The surface this binder covers has two parts: a helical stretch, where hydrophobic side chains lie among arginines, and a neighboring strand whose backbone offers hydrogen bonds. It belongs to an antibiotic biosynthesis monooxygenase family protein from Nocardiopsis. The structures here are computed, and so is every binding outcome; nothing is measured.

The target sequence is: MLTLIITFTVTGDPDAFVEAQSAVIAHASGFPGFGGSQLHRSLTDPNTYVEVVEWADADAHRAAVADPDFRLRLGEMARHVTASSDRFEPIGAH

The starting design, an 85-residue minibinder, is: SREELYEELQELLDELAEAKSIEEAEEIAEEIEELLEENGIEVDIVVGRREKEGGSGPNFLLLLIPYSPPARMVQAMVNEWNRRQ

A model of the two together, with the target as the first chain:
């Protein structure tokens, strides 16, 4: 299990960002190994969002990023934000 | 060297600022990926289009997806460049 945590800083219209991010996730949900996502809005900074995404493994995530249509969606989102991300592995019991 | 890497990266970003087509922008992004790979830095780079209404400034932006700790530093540099456009 791979957890991707992305911090978005919106540089334009937040509604446009959310719409574009929704399209990215809709496309991502069709790839093998996609495990779901949740977008969060900061309660203290209206331009900060955090997304937590689950992938079966790193190969599944990279394969999705290699897809031209997914890259197109990512490119459309990019005009609205800066993004800082990292990859995590679960370490706790549930 | 790391200083030489950053100078070359800045030169490629300057070229990107002048790109007139998605094909040019994709070629420059590939050059950036190759530069980073030669320096042991693994990333994916996605080109984003900037909408223009007869305005000035670059036609394209970059979204960098880091796969290693050095790549996260490069991501921060690219994010700063994107903001300044």
């Amino acid at each position: 299990m791979l957890t991707l945590i992305i911090t978005f800083t919106v540089t334009g219209d937040p509604d446009a960002f959310v719409e574009a991010q929704s399209a990215v996730i809709a496309h991502a949900s069709g790839f093998p190994g996609f495990g779901g996502s949740q977008l969060h809005r900061s309660l203290t900074d209206p331009n900060t969002y955090v997304e937590v995404v689950e992938w079966a493994d790193a190969d599944a995530h990279r394969a999705a990023v290699a897809d031209p249509d997914f890259r197109l969606r990512l490119g459309e989102m990019a005009r609205h934000v800066t993004a800082s991300s990292d990859r995590f592995e679960p370490i706790g019991a549930h | 060297s790391r200083e030489e890497l950053y100078e070359e990266l800045q030169e490629l970003l300057d070229e990107l600022a002048e790109a007139k087509s998605i094909e040019e922008a994709e070629e420059i992004a590939e050059e950036i990926e190759e530069l980073l790979e030669e320096n042991g830095i693994e990333v994916d780079i996605v080109v984003g289009r900037r909408e223009k209404e007869g305005g000035s400034g670059p036609n394209f932006l970059l979204l960098l997806i880091p796969y290693s700790p050095p790549a996260r530093m490069v991501q921060a540099m690219v994010n700063e460049w994107n903001r300044r456009q």

The binder's two strands lie against the helical stretch, and its third helix meets the target strand. Each design is built from and compared with the current lead, the best so far. Target residues are always marked as such; all others are the binder's.

The first design changes R to V at position 49, E to L at position 51 and I to Y at position 65. R49 grazes target G75 and R79, E51 rests on target R79, and I65 meets target V65. The thing to know about these edits is that they greatly weaken the predicted interaction. No reliable complex emerges. Tyrosine may crowd its site, but any of the three could be responsible.

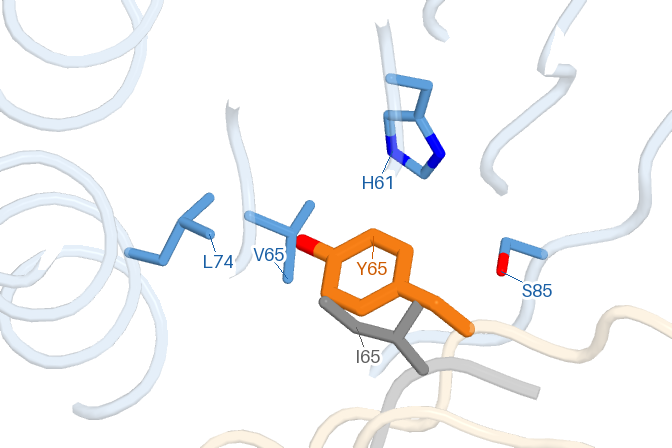
I to Y at position 65 near target H61, V65, L74 and S85, with the old side chain gray, the new one orange and target residues blue. Here and below, any dashes link polar atoms that lie close in one sampled model; the text goes by what most predictions agree on, which may be fewer bonds.

The next design changes E to I at position 51, L to Q at position 63 and N to D at position 79. E51 touches target R79, L63 lies against target L74, and N79 hydrogen bonds to the backbone of target A83. The computed effect on binding is strongly unfavorable. The binder's placement becomes uncertain, possibly because glutamine is too polar for a hydrophobic contact or because aspartate cannot donate asparagine's hydrogen bond.

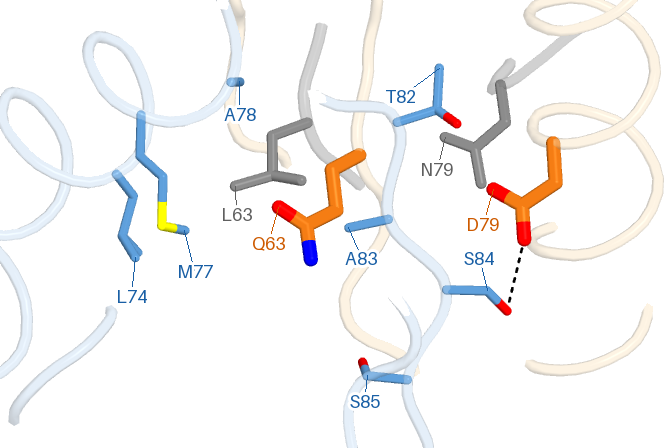
L to Q at position 63 and N to D at position 79, near target L74, T82 and A83.

Consider Q to H at position 75, in the third helix, where glutamine bonds to the backbone of target A83 and S85. What this does to predicted binding is leave it about as is. Histidine only brushes target S84 and S85, and R72 loses its salt bridge to target D86, suggesting that these polar links are dispensable here.

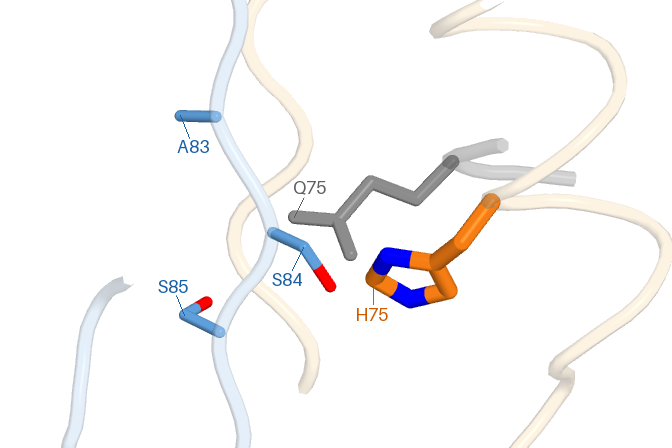
Q to H at position 75, beside target A83, S84 and S85.

L to W at position 63 enlarges the second-strand residue lying against target L74. The edit leaves modelled binding essentially unchanged. Tryptophan reaches target F8, M77, A78 and A83, so there appears to be room for it, but a wider reach need not mean a better design.

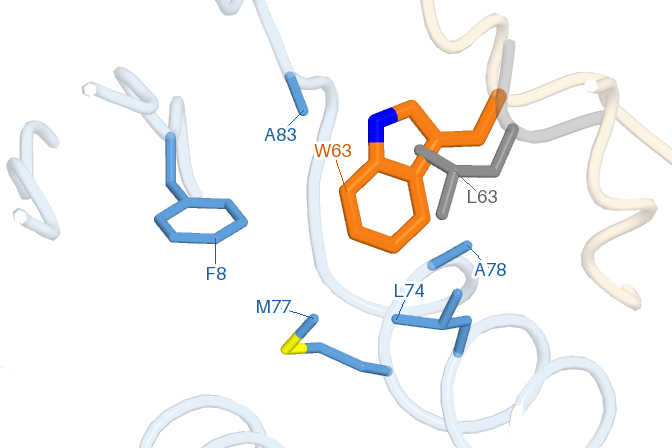
L to W at position 63, among target F8, L74, M77, A78 and A83.

Y to H at position 67 alters a loop residue that leans on target R62 and R87, with a backbone hydrogen bond to the latter. When it enters the current lead, predicted binding stays much the same. Histidine keeps that bond and the contact with target R62, so a smaller ring seems sufficient.

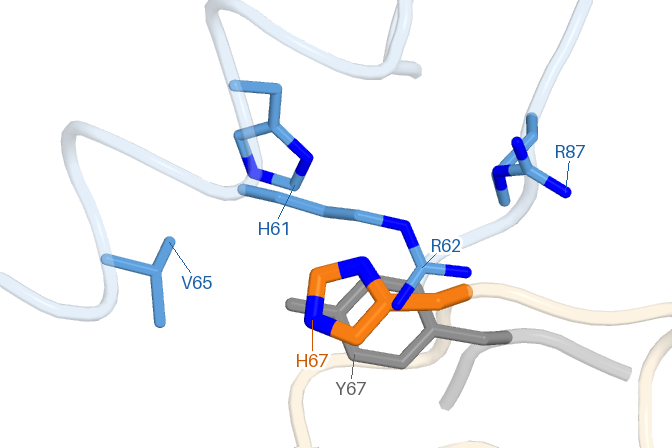
Y to H at position 67, near target R62 and R87.

Another design changes E to F at position 42, R to L at position 49 and Q to R at position 75. E42 forms a salt bridge with target R62, R49 skims target R79, and Q75 bonds to the target strand. The complex is predicted to be far looser than the current lead's. It has no dependable arrangement. Removing an acid and placing a new arginine beside an arginine-rich surface may both hurt.

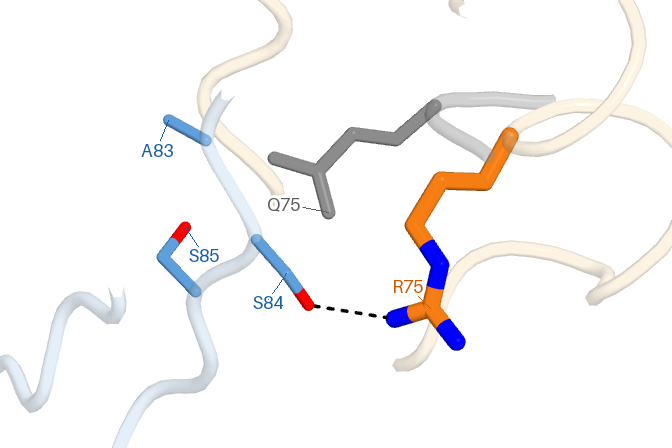
Q to R at position 75, beside target A83, S84 and S85.

I to V at position 65 trims the second-strand side chain that meets target V65. The thing to know here is that the predicted interaction hardly changes. Valine keeps the contact, so isoleucine's extra carbon probably adds little.

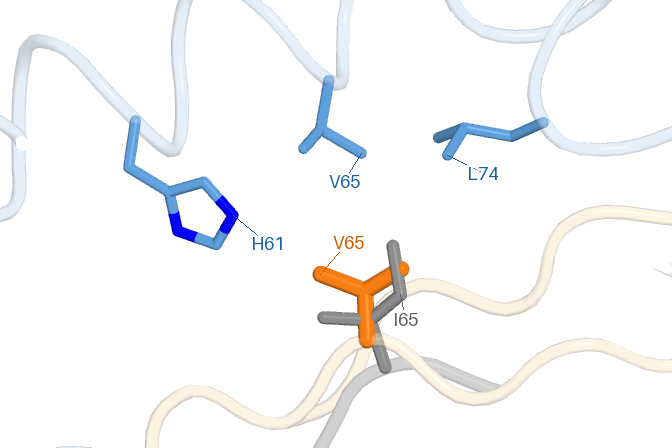
I to V at position 65, near target H61, V65 and L74.

V to H at position 46 replaces a first-strand residue nestled against target L74. Its computed effect is strongly unfavorable. No convincing bound arrangement remains, plausibly because a polar ring fits poorly against leucine.

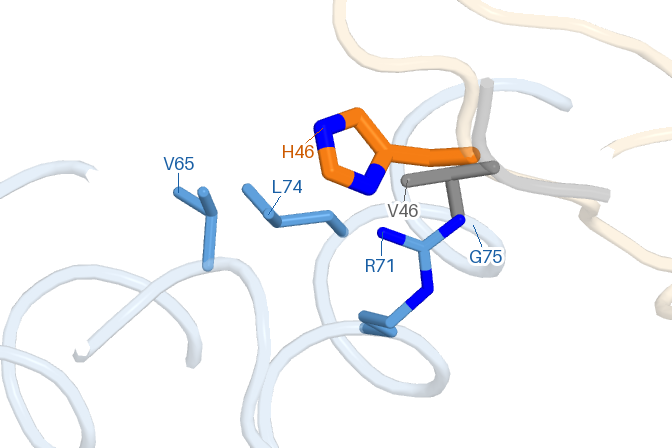
V to H at position 46, near target R71, L74 and G75.

The following design changes V to W at position 46, G to S at position 48 and Y to Q at position 67. V46 meets target L74, G48 grazes target G75, and Y67 leans on target R62 and R87. What these edits do to predicted binding is weaken it sharply. The binder cannot be placed reliably. Position 46 may again resist a ring, though the other edits cloud that reading.

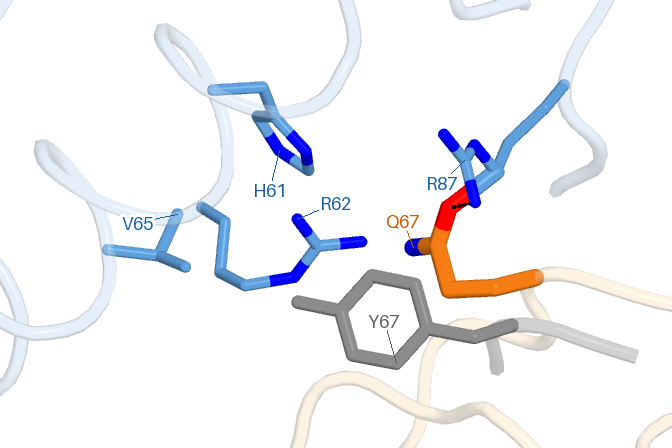
Y to Q at position 67, near target R62 and R87.

D to G at position 44 removes a first-strand side chain that touches target V65 and pairs with target R71. This weakens predicted binding. The complex becomes ill defined, perhaps because the salt bridge is gone and glycine makes the strand more flexible.

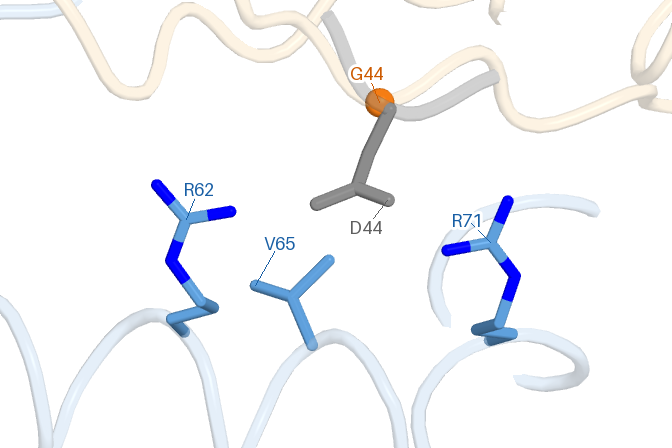
D to G at position 44, near target R62, V65 and R71.

L to N at position 61 changes a second-strand residue that scarcely reaches target A78. When it enters the current lead, still the starting design, predicted binding improves greatly, and the edit is carried forward. Asparagine hydrogen bonds to target T11 and the backbone of target A78 and V81, while nearby R49, R50 and L63 gain contacts. Its amide probably satisfies polar groups that leucine cannot.

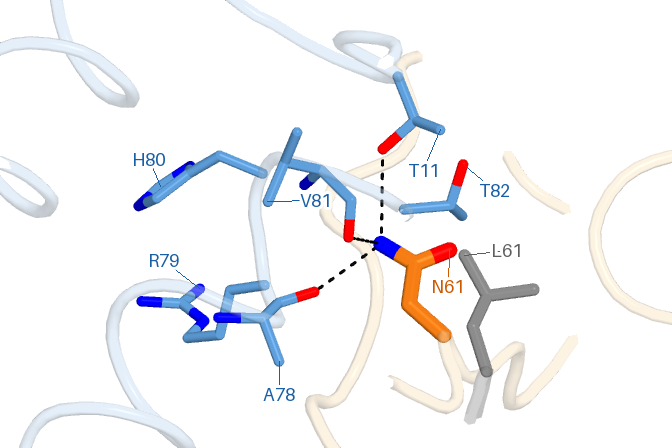
L to N at position 61 near target T11, A78, V81 and T82, with the old binder laid onto the new pose.

Next come E to D at position 33, E to D at position 51 and L to F at position 63. In the current lead, second-helix E33 pairs with target R71, E51 bonds backbone to backbone with target R79, and L63 touches target A78 and T82. The modelled complex is likely looser than the lead's. D33 loses its salt bridge, D51 gains one with target R79, and F63 shifts to target A83. The shorter reach at position 33 is one possible cause.

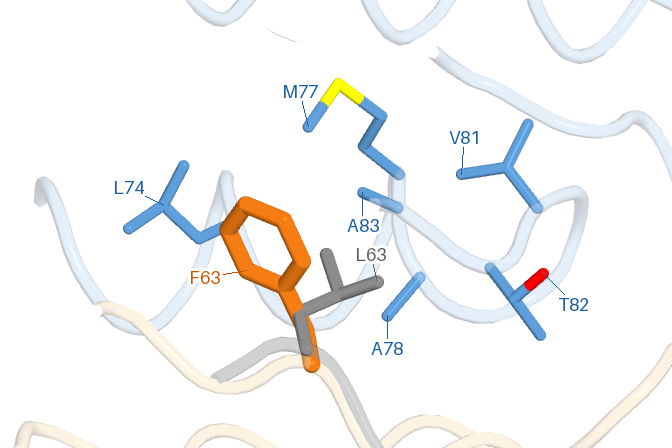
L to F at position 63, near target A78, T82 and A83.

A further design changes E to Q at position 42, E to D at position 51 and P to A at position 66. E42 pairs with target R62, E51 bonds to the backbone of target R79, and P66 skims target S85 and R87. The point to know is that the predicted interaction stays about level. Q42 hydrogen bonds to target R62, and D51 engages target R79 and H80, perhaps offsetting backbone bonds lost by R49 and Y67.

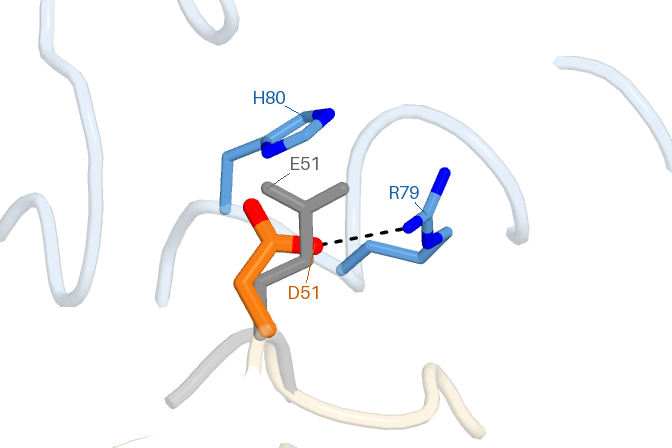
E to D at position 51, beside target R79 and H80.

E to Y at position 51 puts a ring on the loop residue whose backbone bonds to target R79. The computed effect is strongly unfavorable. Tyrosine makes only glancing contact, and neighboring R49 and R50 lose their holds on target R79 and T11. An acid probably seats this loop better beside the target's arginine.

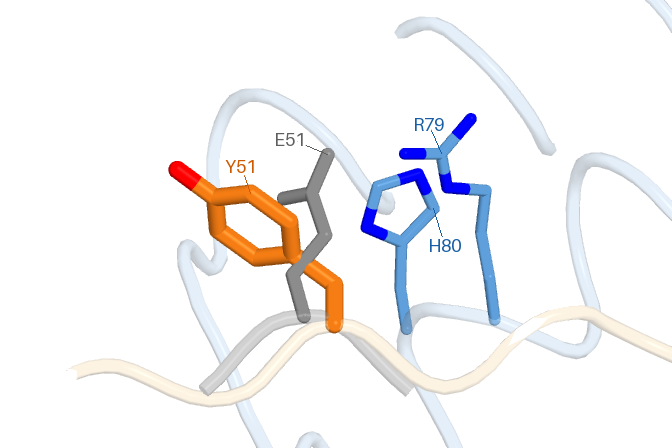
E to Y at position 51, beside target R79 and H80.

Now take V to I at position 46, R to L at position 72 and N to S at position 79. V46 meets target L74, while in the third helix R72 pairs with target D86 and N79 bonds to the backbone of target A83. What the edits do to predicted binding is strengthen it, and all three join the current lead. I46 touches target R71 as well as target L74, L72 rests on target D86, and S79 only grazes the target strand. Fuller packing at position 46 may outweigh the lost polar bonds, but no design isolates it.

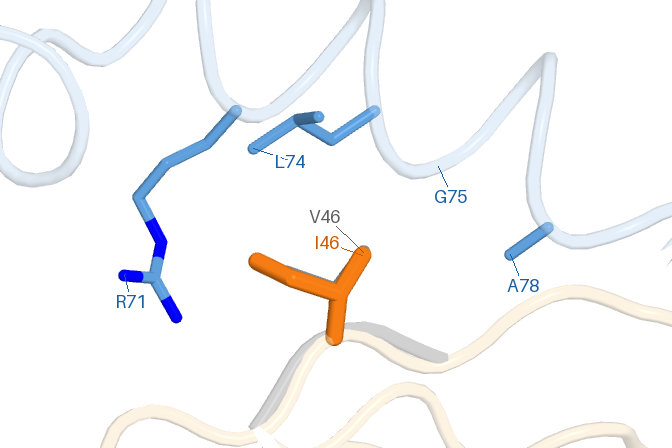
V to I at position 46, near target R71, L74, G75 and A78.

Another design changes I to E at position 45, R to K at position 49 and L to M at position 63. The I45 backbone bonds to target R71, R49 brushes target R79, and L63 sits against target A78, V81, T82 and A83. The edits greatly weaken predicted binding. With no trustworthy complex to inspect, contacts cannot explain why.

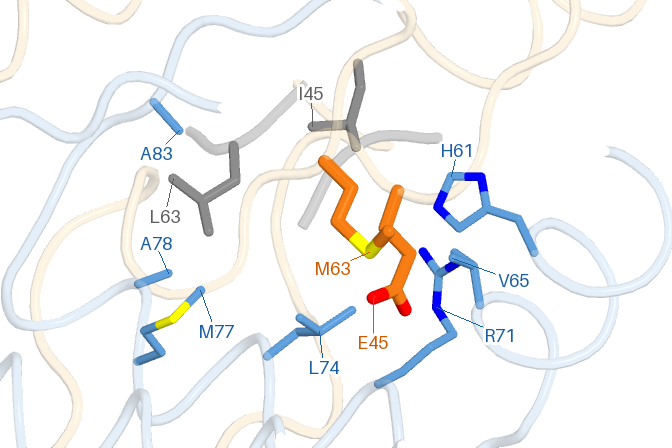
L to M at position 63 and I to E at position 45 near target R71, A78 and A83, with the variant laid onto the earlier pose.

Within the third helix, a design changes S to N at position 79, E to D at position 80 and N to A at position 82. S79 grazes target A83 and S84, E80 has no lasting contact, and N82 touches target T82. When these enter the current lead, predicted binding is essentially unchanged, and they are not kept. N79 regains its bond to target A83 while A82 loses contact, so the effects may cancel or simply be small.

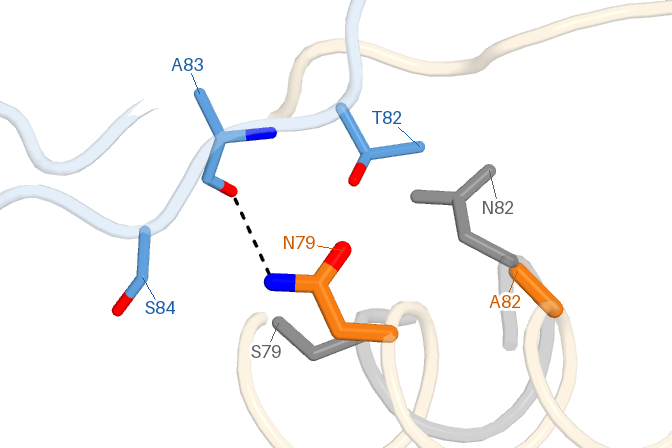
S to N at position 79 and N to A at position 82, beside target T82, A83 and S84.

The next edits are E to D at position 51, N to D at position 61 and Q to E at position 75. E51 now bonds to target H80, N61 to target T11, A78 and V81, and Q75 to target S85. The complex is expected to be far looser than the current lead's. D61 loses those hydrogen bonds, D51 disengages, E75 bonds to target S84, and L63 sheds much of its packing. Aspartate's inability to donate to backbone carbonyls makes position 61 a likely, though unproven, cause.

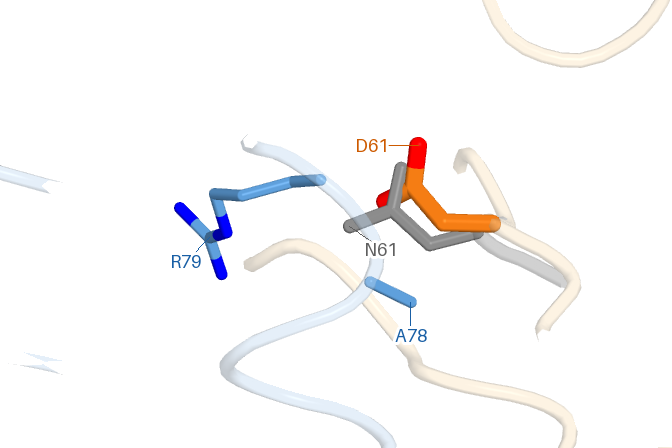
N to D at position 61 near target A78 and R79, with the old binder laid onto the new pose.

Y to L at position 67 replaces the ring resting on target R62. The thing to know about this edit is that it weakens the predicted interaction. Leucine still contacts target R62 and R87, but I45 loses its backbone bond to target R71, and L72 and Q75 lose packing on the target strand. Since histidine is tolerated in the starting design, a flat ring here may help orient the binder.

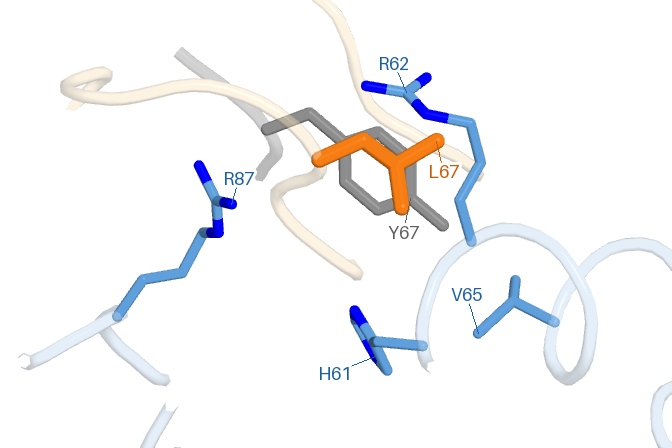
Y to L at position 67, near target H61, R62, V65 and R87.

The best design overall carries V to I at position 46, L to N at position 61, R to L at position 72 and N to S at position 79. Its interface is confidently modelled, and it is predicted to bind far better than the start.

Its sequence is: SREELYEELQELLDELAEAKSIEEAEEIAEEIEELLEENGIEVDIIVGRREKEGGSGPNFNLLLIPYSPPALMVQAMVSEWNRRQ

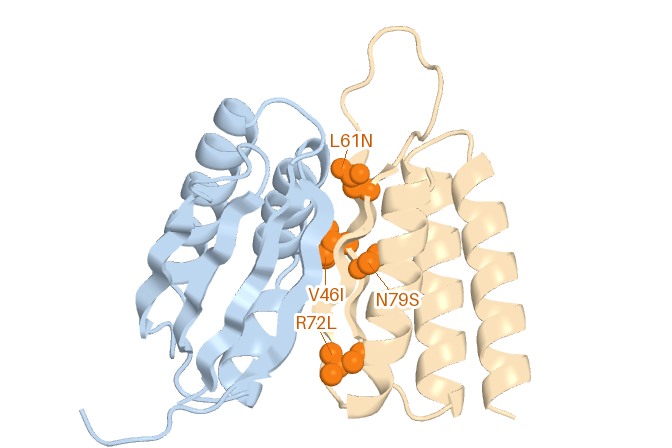
The whole final complex, with the target pale blue, the binder pale orange and side chains that differ from the start as orange spheres.

Against this target, the predictions favor asparagine at position 61, bonding to target T11 and the backbone of target A78 and V81. They favor aliphatic packing alongside it: isoleucine or valine at positions 46 and 65, against target L74 and V65 respectively, and leucine at position 63, where extra bulk brings no gain. Acids at positions 33, 42, 44 and 51 complement target R62, R71 and R79, with the clearest evidence at 44 and 51, and an aromatic ring suits position 67. The third helix appears more forgiving, and its salt bridge to target D86 is optional. The predictions argue against histidine at 46, glycine at 44, tyrosine at 51 and leucine at 67, and, less certainly because other edits accompany them, against tryptophan at 46 and aspartate at 61.